Editing a minibinder against a CopG family protein

The target was a ribbon-helix-helix protein of the CopG family from Nocardiopsis. Its binding site combined a largely hydrophobic helical surface, bordered by charged residues, with strands offering backbone hydrogen bonds. The 86-residue minibinder met it with three helices and a strand near its C terminus.

Target sequence: MPPRSTGTEVTEISQKPGRSTGRRGGGPSTRVTVNLTARSAKALEEAVAATGDTQTDVINRALQVYAYLESAMAEGDRVYVENAESGERERLRFF

Starting binder: MSERIERVGKQLSSLLKESKNNPGIRKWVAALYALFAIVSSIADDDDSDADRFVDRALRMMEALIRAFRRILKSGGTPRIYVEKKS

The two are predicted to dock like this:
Amino acid sequence: MPPRSTGTEVTEISQKPGRSTGRRGGGPSTRVTVNLTARSAKALEEAVAATGDTQTDVINRALQVYAYLESAMAEGDRVYVENAESGERERLRFF
Amino acid sequence: MSERIERVGKQLSSLLKESKNNPGIRKWVAALYALFAIVSSIADDDDSDADRFVDRALRMMEALIRAFRRILKSGGTPRIYVEKKS
């Protein structure tokens, strides 16, 4: 039975935005400039408002979440969404 | 593609409101909505590589939205976890 009570859950990872990895020792930050449509800008504004984080933090978290899920799928890991109360779970499949 | 993008955006906005009393999932939904902002802006490019990325990202969002909404409607708390391949 896969462990579901111990600490490496993706929810915990996404809820710890301050974790630093790999890009230090005088390493540069990277600046990217993109044009957002009105629809996209509104979505980002709503996401920022919902978390109270800075726009930069929200964008970086979104990229980290995407990269994490893509890496897990590429390695053959299984991604689940679980009802914490019932223990019922659904495997995510987006081949 | 335009209709699919609008539908996903509406679903994420609604899910964000539905999740405000579920702190374990709220940051996840906000991250997905921020990813949606990036993806929907890229979708306006006429580039076949962008189309493949957009489709894959939308499929991920659609699957997560469906699973989160189902659990939230049942009164449950959604959790995401990754089971390493043995």
């Amino acid at each position: 039975m896969p462990p579901r009570s111990t600490g490496t859950e993706v929810t915990e990872i996404s809820q710890k935005p301050g974790r630093s990895t790999g890009r230090r020792g005088g390493g540069p930050s990277t600046r990217v400039t993109v044009n957002l449509t009105a629809r996209s800008a509104k979505a980002l504004e709503e996401a920022v408002a919902a978390t109270g984080d800075t726009q930069t933090d929200v964008i970086n978290r979104a990229l980290q979440v995407y990269a994490y899920l893509e890496s897990a799928m590429a390695e053959g890991d299984r991604v689940y969404v679980e009802n914490a109360e019932s223990g019922e779970r659904e495997r995510l499949r987006f081949f | 593609m335009s209709e699919r993008i609008e539908r996903v955006g509406k679903q994420l906005s609604s899910l964000l409101k539905e999740s405000k009393n579920n702190p374990g999932i709220r940051k996840w939904v906000a991250a997905l909505y921020a990813l949606f902002a990036i993806v929907s802006s890229i979708a306006d490019d006429d580039d076949s590589d962008a189309d493949r990325f957009v489709d894959r990202a939308l499929r991920m969002m659609e699957a997560l939205i469906r699973a989160f909404r189902r659990i939230l409607k049942s009164g449950g708390t959604p959790r995401i976890y990754v089971e390493k391949k043995s």

All structures and binding outcomes here were predictions, with no experimental affinity measurements behind them. Each candidate was made from, and compared with, the template, meaning the best design up to that point. Edits always refer to the binder, and they were carried forward only when a candidate became the template.

1. R59->Y, M60->E and E83->P together ranked far lower. In the third helix, M60 had rested against target Y66, L69 and F94. Glutamate kept only F94 and sat near the like-charged target E70, probably a poor exchange. Position 59 lost its hydrogen bond to the backbone of target F95, while proline, which has no amide hydrogen, gave up the strand's backbone pairing with target R78.

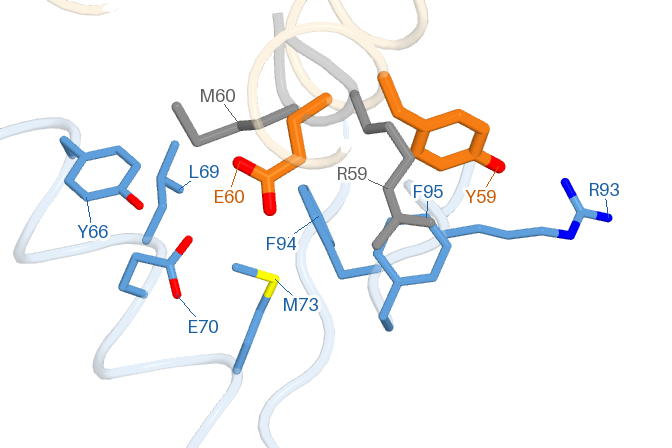
M60->E and R59->Y, with old side chains in gray, new ones in orange, and target residues including Y66, E70, F94 and F95 in blue. The close-ups each come from a single predicted structure, whose polar contacts are dashed; the description keeps to bonds found in a majority of the models.

2. With A37->M and V82->G, predicted binding was greatly reduced. In the second helix, methionine reached target L36 and L44, but the backbone hydrogen bond to target S40 disappeared. In the strand, glycine made a backbone hydrogen bond to target Y68 but surrendered valine's packing against target V10, Y68, A72 and D77. Either loss could have mattered.

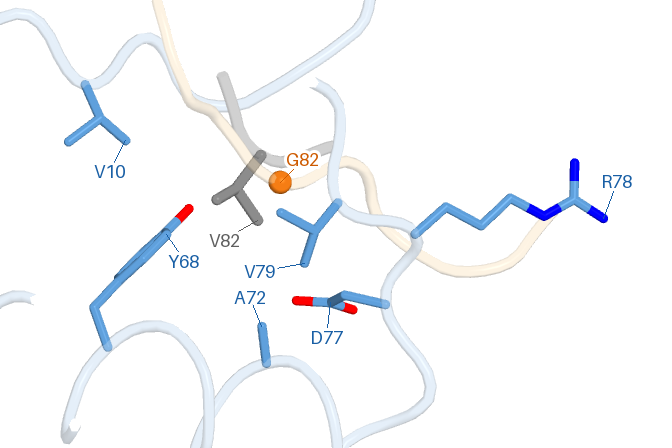
V82->G beside target V10, Y68, A72 and D77.

3. K27->R and I71->V left predicted binding essentially unchanged. Arginine, in the second helix, lost the salt bridge to target D53 and stayed near the positive target R61. The shorter valine, in the third helix, kept target N83 but let go of V81 and E82. Those contacts may have been dispensable, or offset by a new salt bridge from binder D44 to target R39.

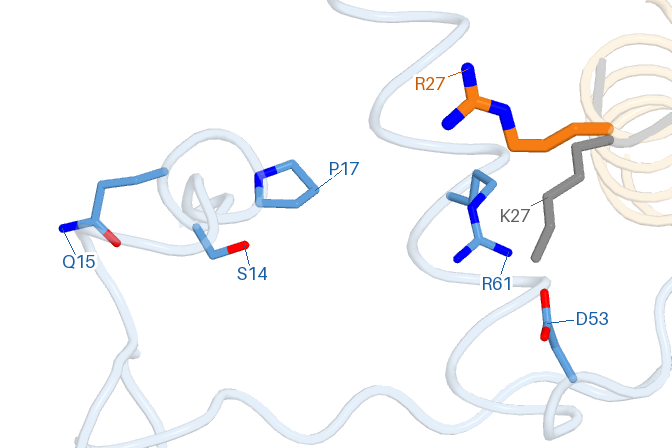
K27->R near target Q15, D53 and R61.

4. The candidate with A37->T and A67->S was predicted to bind much more weakly. Threonine touched target A43 and L44 but, like methionine before it, lost the backbone hydrogen bond to target S40, suggesting that larger residues disturbed this close approach. Serine, in the third helix, stayed against target V81 and added a hydrogen bond to E90.

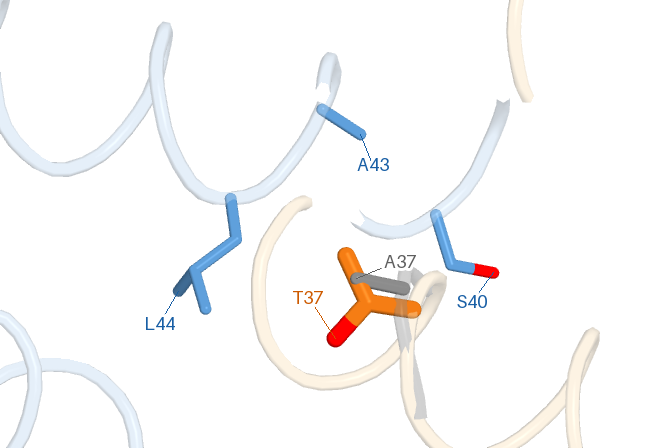
A37->T with target S40, A43 and L44.

5. The modelled interface deteriorated sharply with G76->M, R79->K and Y81->W. The loop methionine lay against target N83 and E85, and both strand positions kept their backbone pairing. However, lysine lost arginine's salt bridges to target E9 and E82, while tryptophan traded a hydrogen bond to target R89 for one to E82. Arginine's broad charged group may have spanned the two acids better.

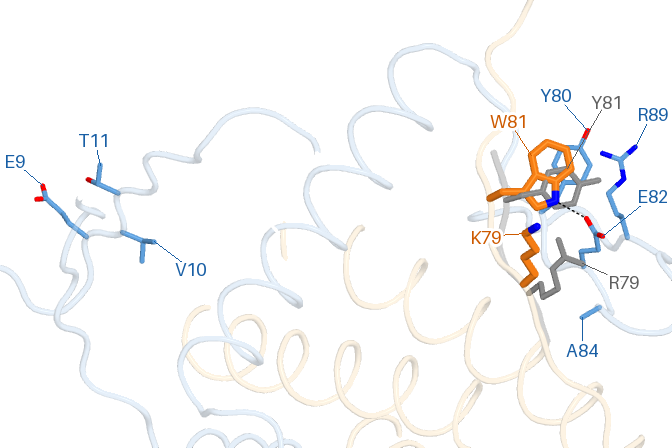
Y81->W and R79->K among target E9, Y80, E82 and R89.

6. K27->Y with I80->F ranked lower. Tyrosine leaned on target R61, removing a like-charge pairing but also the salt bridge to target D53. Phenylalanine reached target L69 and V79 but lost the backbone hydrogen bond with V10. The rigid ring may have gained hydrophobic contact at the expense of strand alignment.

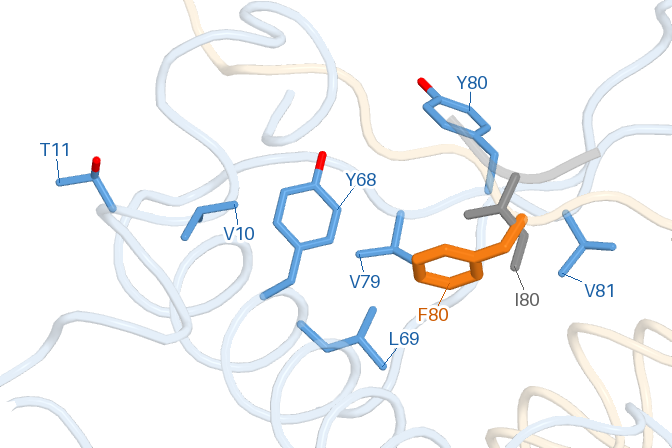
I80->F near target V10, L69, V79 and V81.

7. A31->T and A34->G improved predicted binding, and this candidate became the template. Both sat in the second helix. Where alanine had met only target R61, threonine also contacted A62 and V65 and hydrogen-bonded to Q15, suiting its part polar, part nonpolar side chain. Glycine, like its predecessor, only grazed target L44, V58 and A62, but may have let the helix settle closer. Neither edit was tested alone.

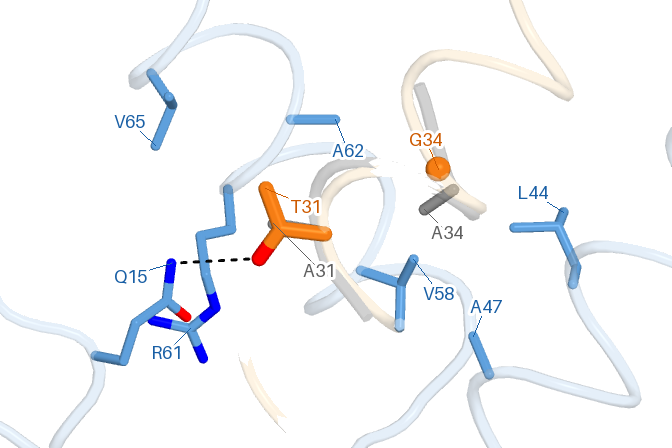
A31->T and A34->G facing target Q15, L44, V58, R61, A62 and V65.

8. G34->Y and L64->I ranked far below the new template. Tyrosine pressed into target A43, L44, V58, I59 and A62, while binder W28 and T31 lost their hold on target Q15. Position 64, in the third helix, still met target L92. The likelier problem was the large ring displacing the second helix, despite its added contacts.

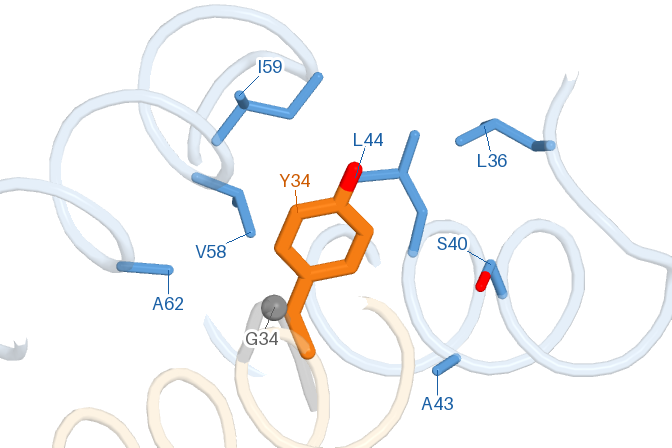
G34->Y among target A43, L44, V58, I59 and A62.

9. Predicted binding was about the same after E6->R and S40->D. In the first helix, reversing the charge removed a salt bridge to target R39. In the second, aspartate kept serine's contact with that arginine, formed its own salt bridge to it, and hydrogen-bonded to target T37 and S40. The two changes may have cancelled out.

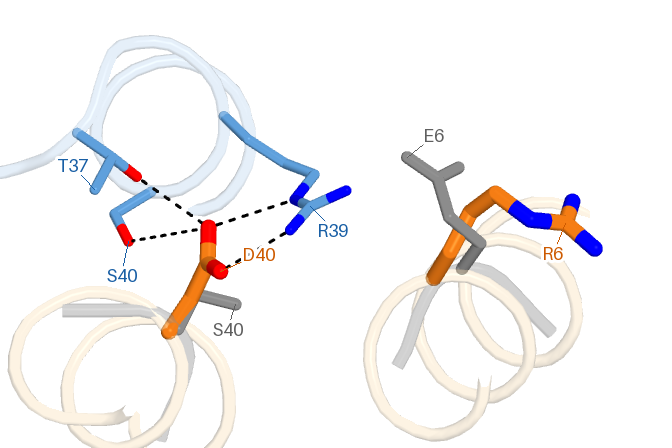
S40->D and E6->R beside target T37, R39 and S40.

10. K27->Y, Y81->L and K85->N ranked about level with the template. Tyrosine extended position 27's contact from target Q15 to P17 and T51. Leucine dropped the side-chain hydrogen bonds to target E82 and R89 but preserved backbone pairing with Y80, suggesting that the old hydroxyl was not essential. In the terminal loop, asparagine met target G76 and D77 just as lysine had.

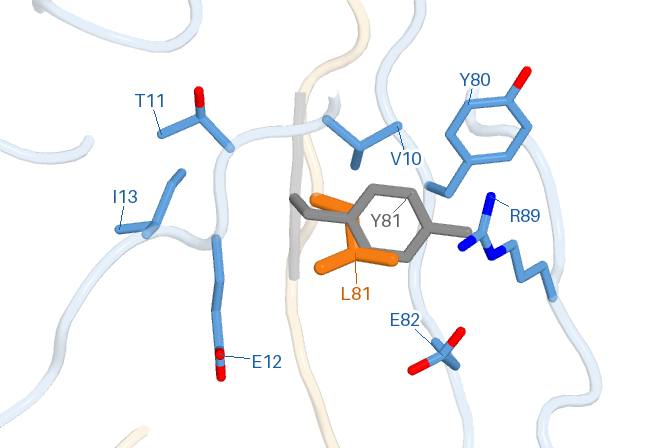
Y81->L with target V10, E12, Y80, E82 and R89.

11. Combining G34->M, F36->A and M60->Y greatly reduced predicted binding. Methionine pushed against target L44, V58 and A62, and the contacts of binder W28 and T31 with target Q15 vanished again. Alanine lost phenylalanine's contact with target R39. Tyrosine left target Y66 while gaining M73 and a hydrogen bond to E70. Crowding at position 34 was plausible, though all three edits could have contributed.

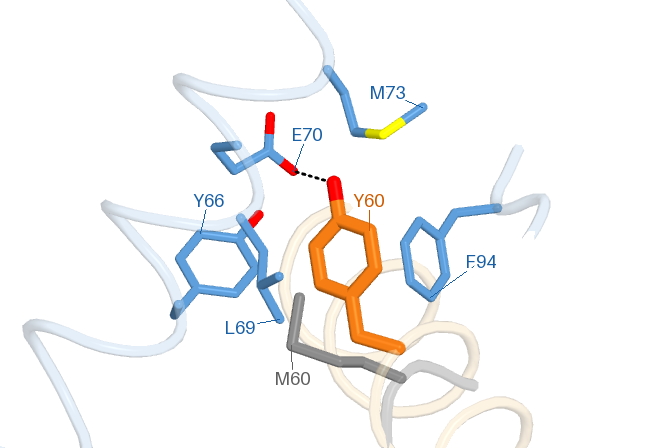
M60->Y near target Y66, L69, E70, M73 and F94.

12. R66->K and I80->M made no appreciable difference to the ranking. Lysine lost the salt bridge from this third-helix position to target E90. Methionine added target L69 and V79 to isoleucine's contacts and kept the backbone pairing, which in this template was with target I13. Its flexibility may have made it easier to accommodate than the earlier phenylalanine.

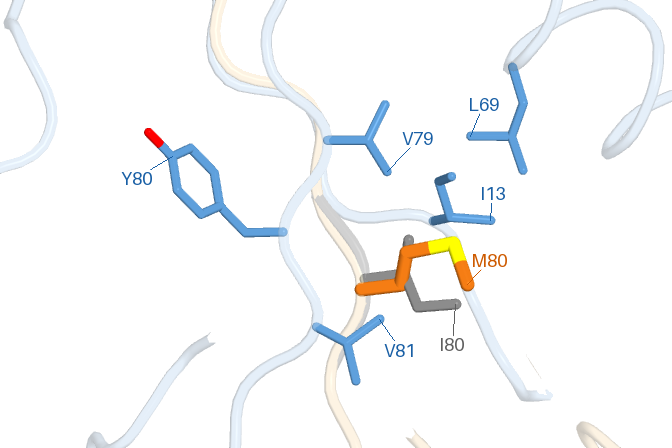
I80->M beside target I13, L69, V79 and V81.

13. With L16->M, R26->A and A30->G, predicted binding held roughly steady. Methionine preserved the first helix's contact with target A50, and position 26 only skimmed the target before and after. Glycine loosened the second helix's contact with target A47. This edge of the interface appeared tolerant.

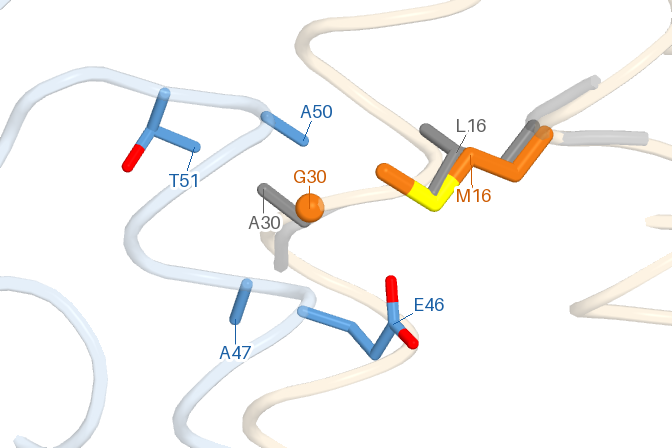
A30->G and L16->M facing target E46, A47, A50 and T51.

14. The candidate carrying G34->K and R70->Q was predicted to bind far more weakly. Lysine reached target Q55 and the hydrophobic L44, V58 and I59, bringing bulk and charge where glycine had neither, and binder T31 lost contact with target V65. Glutamine also removed a third-helix salt bridge to target E90, so position 34 could not take all the blame with certainty.

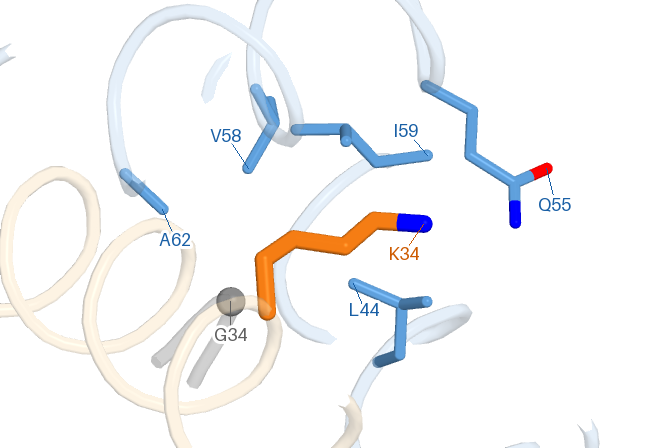
G34->K among target L44, Q55, V58, I59 and A62.

15. K27->N and I38->L left the ranking practically unchanged. Asparagine stayed against target Q15 and added a hydrogen bond to its backbone, with no evident benefit. In the second helix, leucine covered target I59 and L63 as isoleucine had, consistent with a conservative hydrophobic swap.

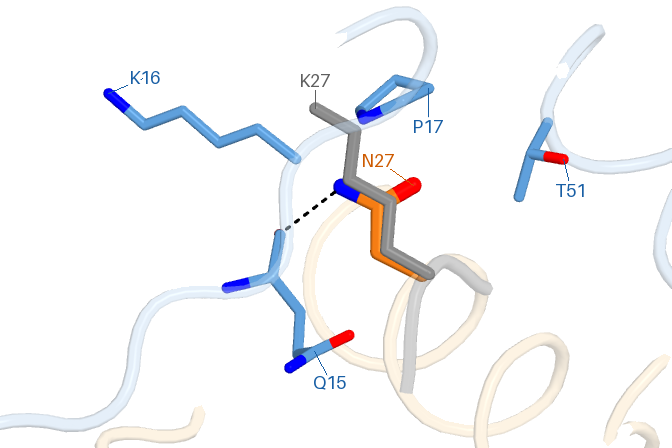
K27->N near target Q15, K16, P17 and T51.

16. R56->V plus E83->H was predicted to bind about as tightly as the template. In the third helix, valine exchanged a salt bridge to target E70 for hydrophobic contact with Y66. Histidine retained the strand's packing with target V10 and Y80 and its backbone bond to R78, which probably mattered more here than charge.

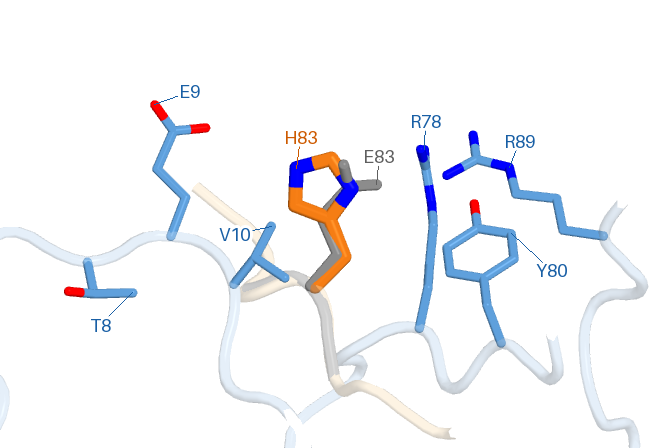
E83->H with target E9, V10, R78 and Y80.

17. Y33->L, R59->N and Y81->L ranked higher and were carried forward. In the second helix, L33 kept tyrosine's contacts with target A43 and E46 and added A47, a plausible fit for an aliphatic side chain against small nonpolar residues. Position 59 remained only marginally in touch with target F95. L81 again kept backbone pairing while shedding side-chain hydrogen bonds. Its earlier appearance in a neutral candidate hinted that the gain lay elsewhere, but no edit was isolated.

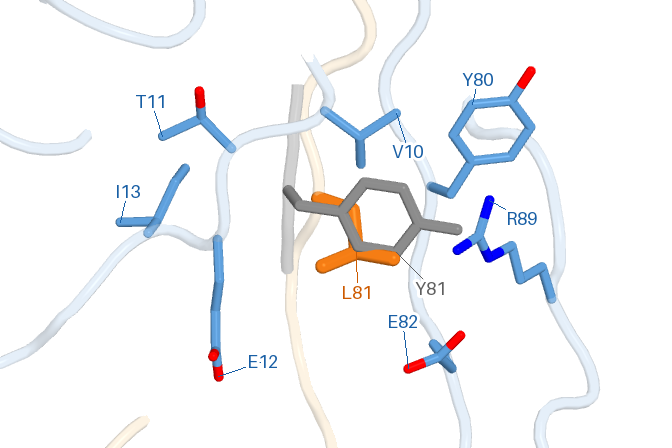
Y81->L among target V10, E12, Y80, E82 and R89.

That candidate was the best overall and ranked far higher than the starting binder. It carried A31->T, Y33->L, A34->G, R59->N and Y81->L.

Final binder: MSERIERVGKQLSSLLKESKNNPGIRKWVATLLGLFAIVSSIADDDDSDADRFVDRALNMMEALIRAFRRILKSGGTPRILVEKKS

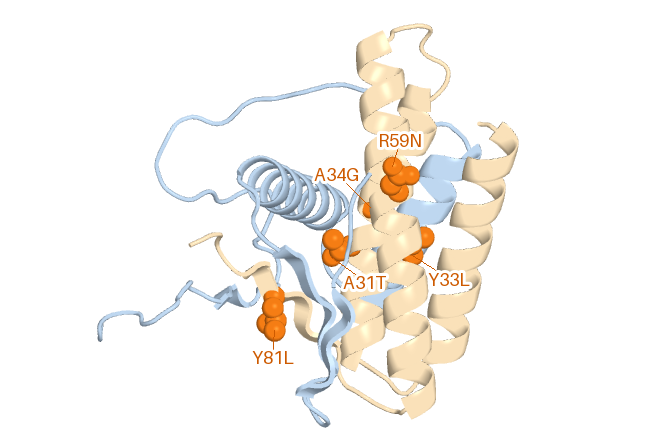
The final complex, with the target in pale blue, the binder in pale orange, and side chains that differ from the start as orange spheres.

Against this target, the predictions favored a closely fitting second helix. That meant glycine at binder position 34, alanine at 37 beside target S40, threonine at 31 between target Q15 and V65, and aliphatic side chains at 33 and 38. In the third helix, the favored designs kept hydrophobic F53, M60, L64 and F68 over target Y66, L69, F94, L92 and V81, with binder R70 paired to target E90. Along the strand, they kept the backbone hydrogen bonds, arginine at 79 facing target acids, and hydrophobic side chains at 80 to 82. Binder positions 27 and 56 appeared more permissive.

The predictions argued against bulk at binder positions 34 and 37, a negative charge at 60, an aromatic ring at 80, and glycine or proline in the strand, although each of these was tried alongside other edits. Overall, they favored a close helical fit and intact strand pairing over simply adding contacts.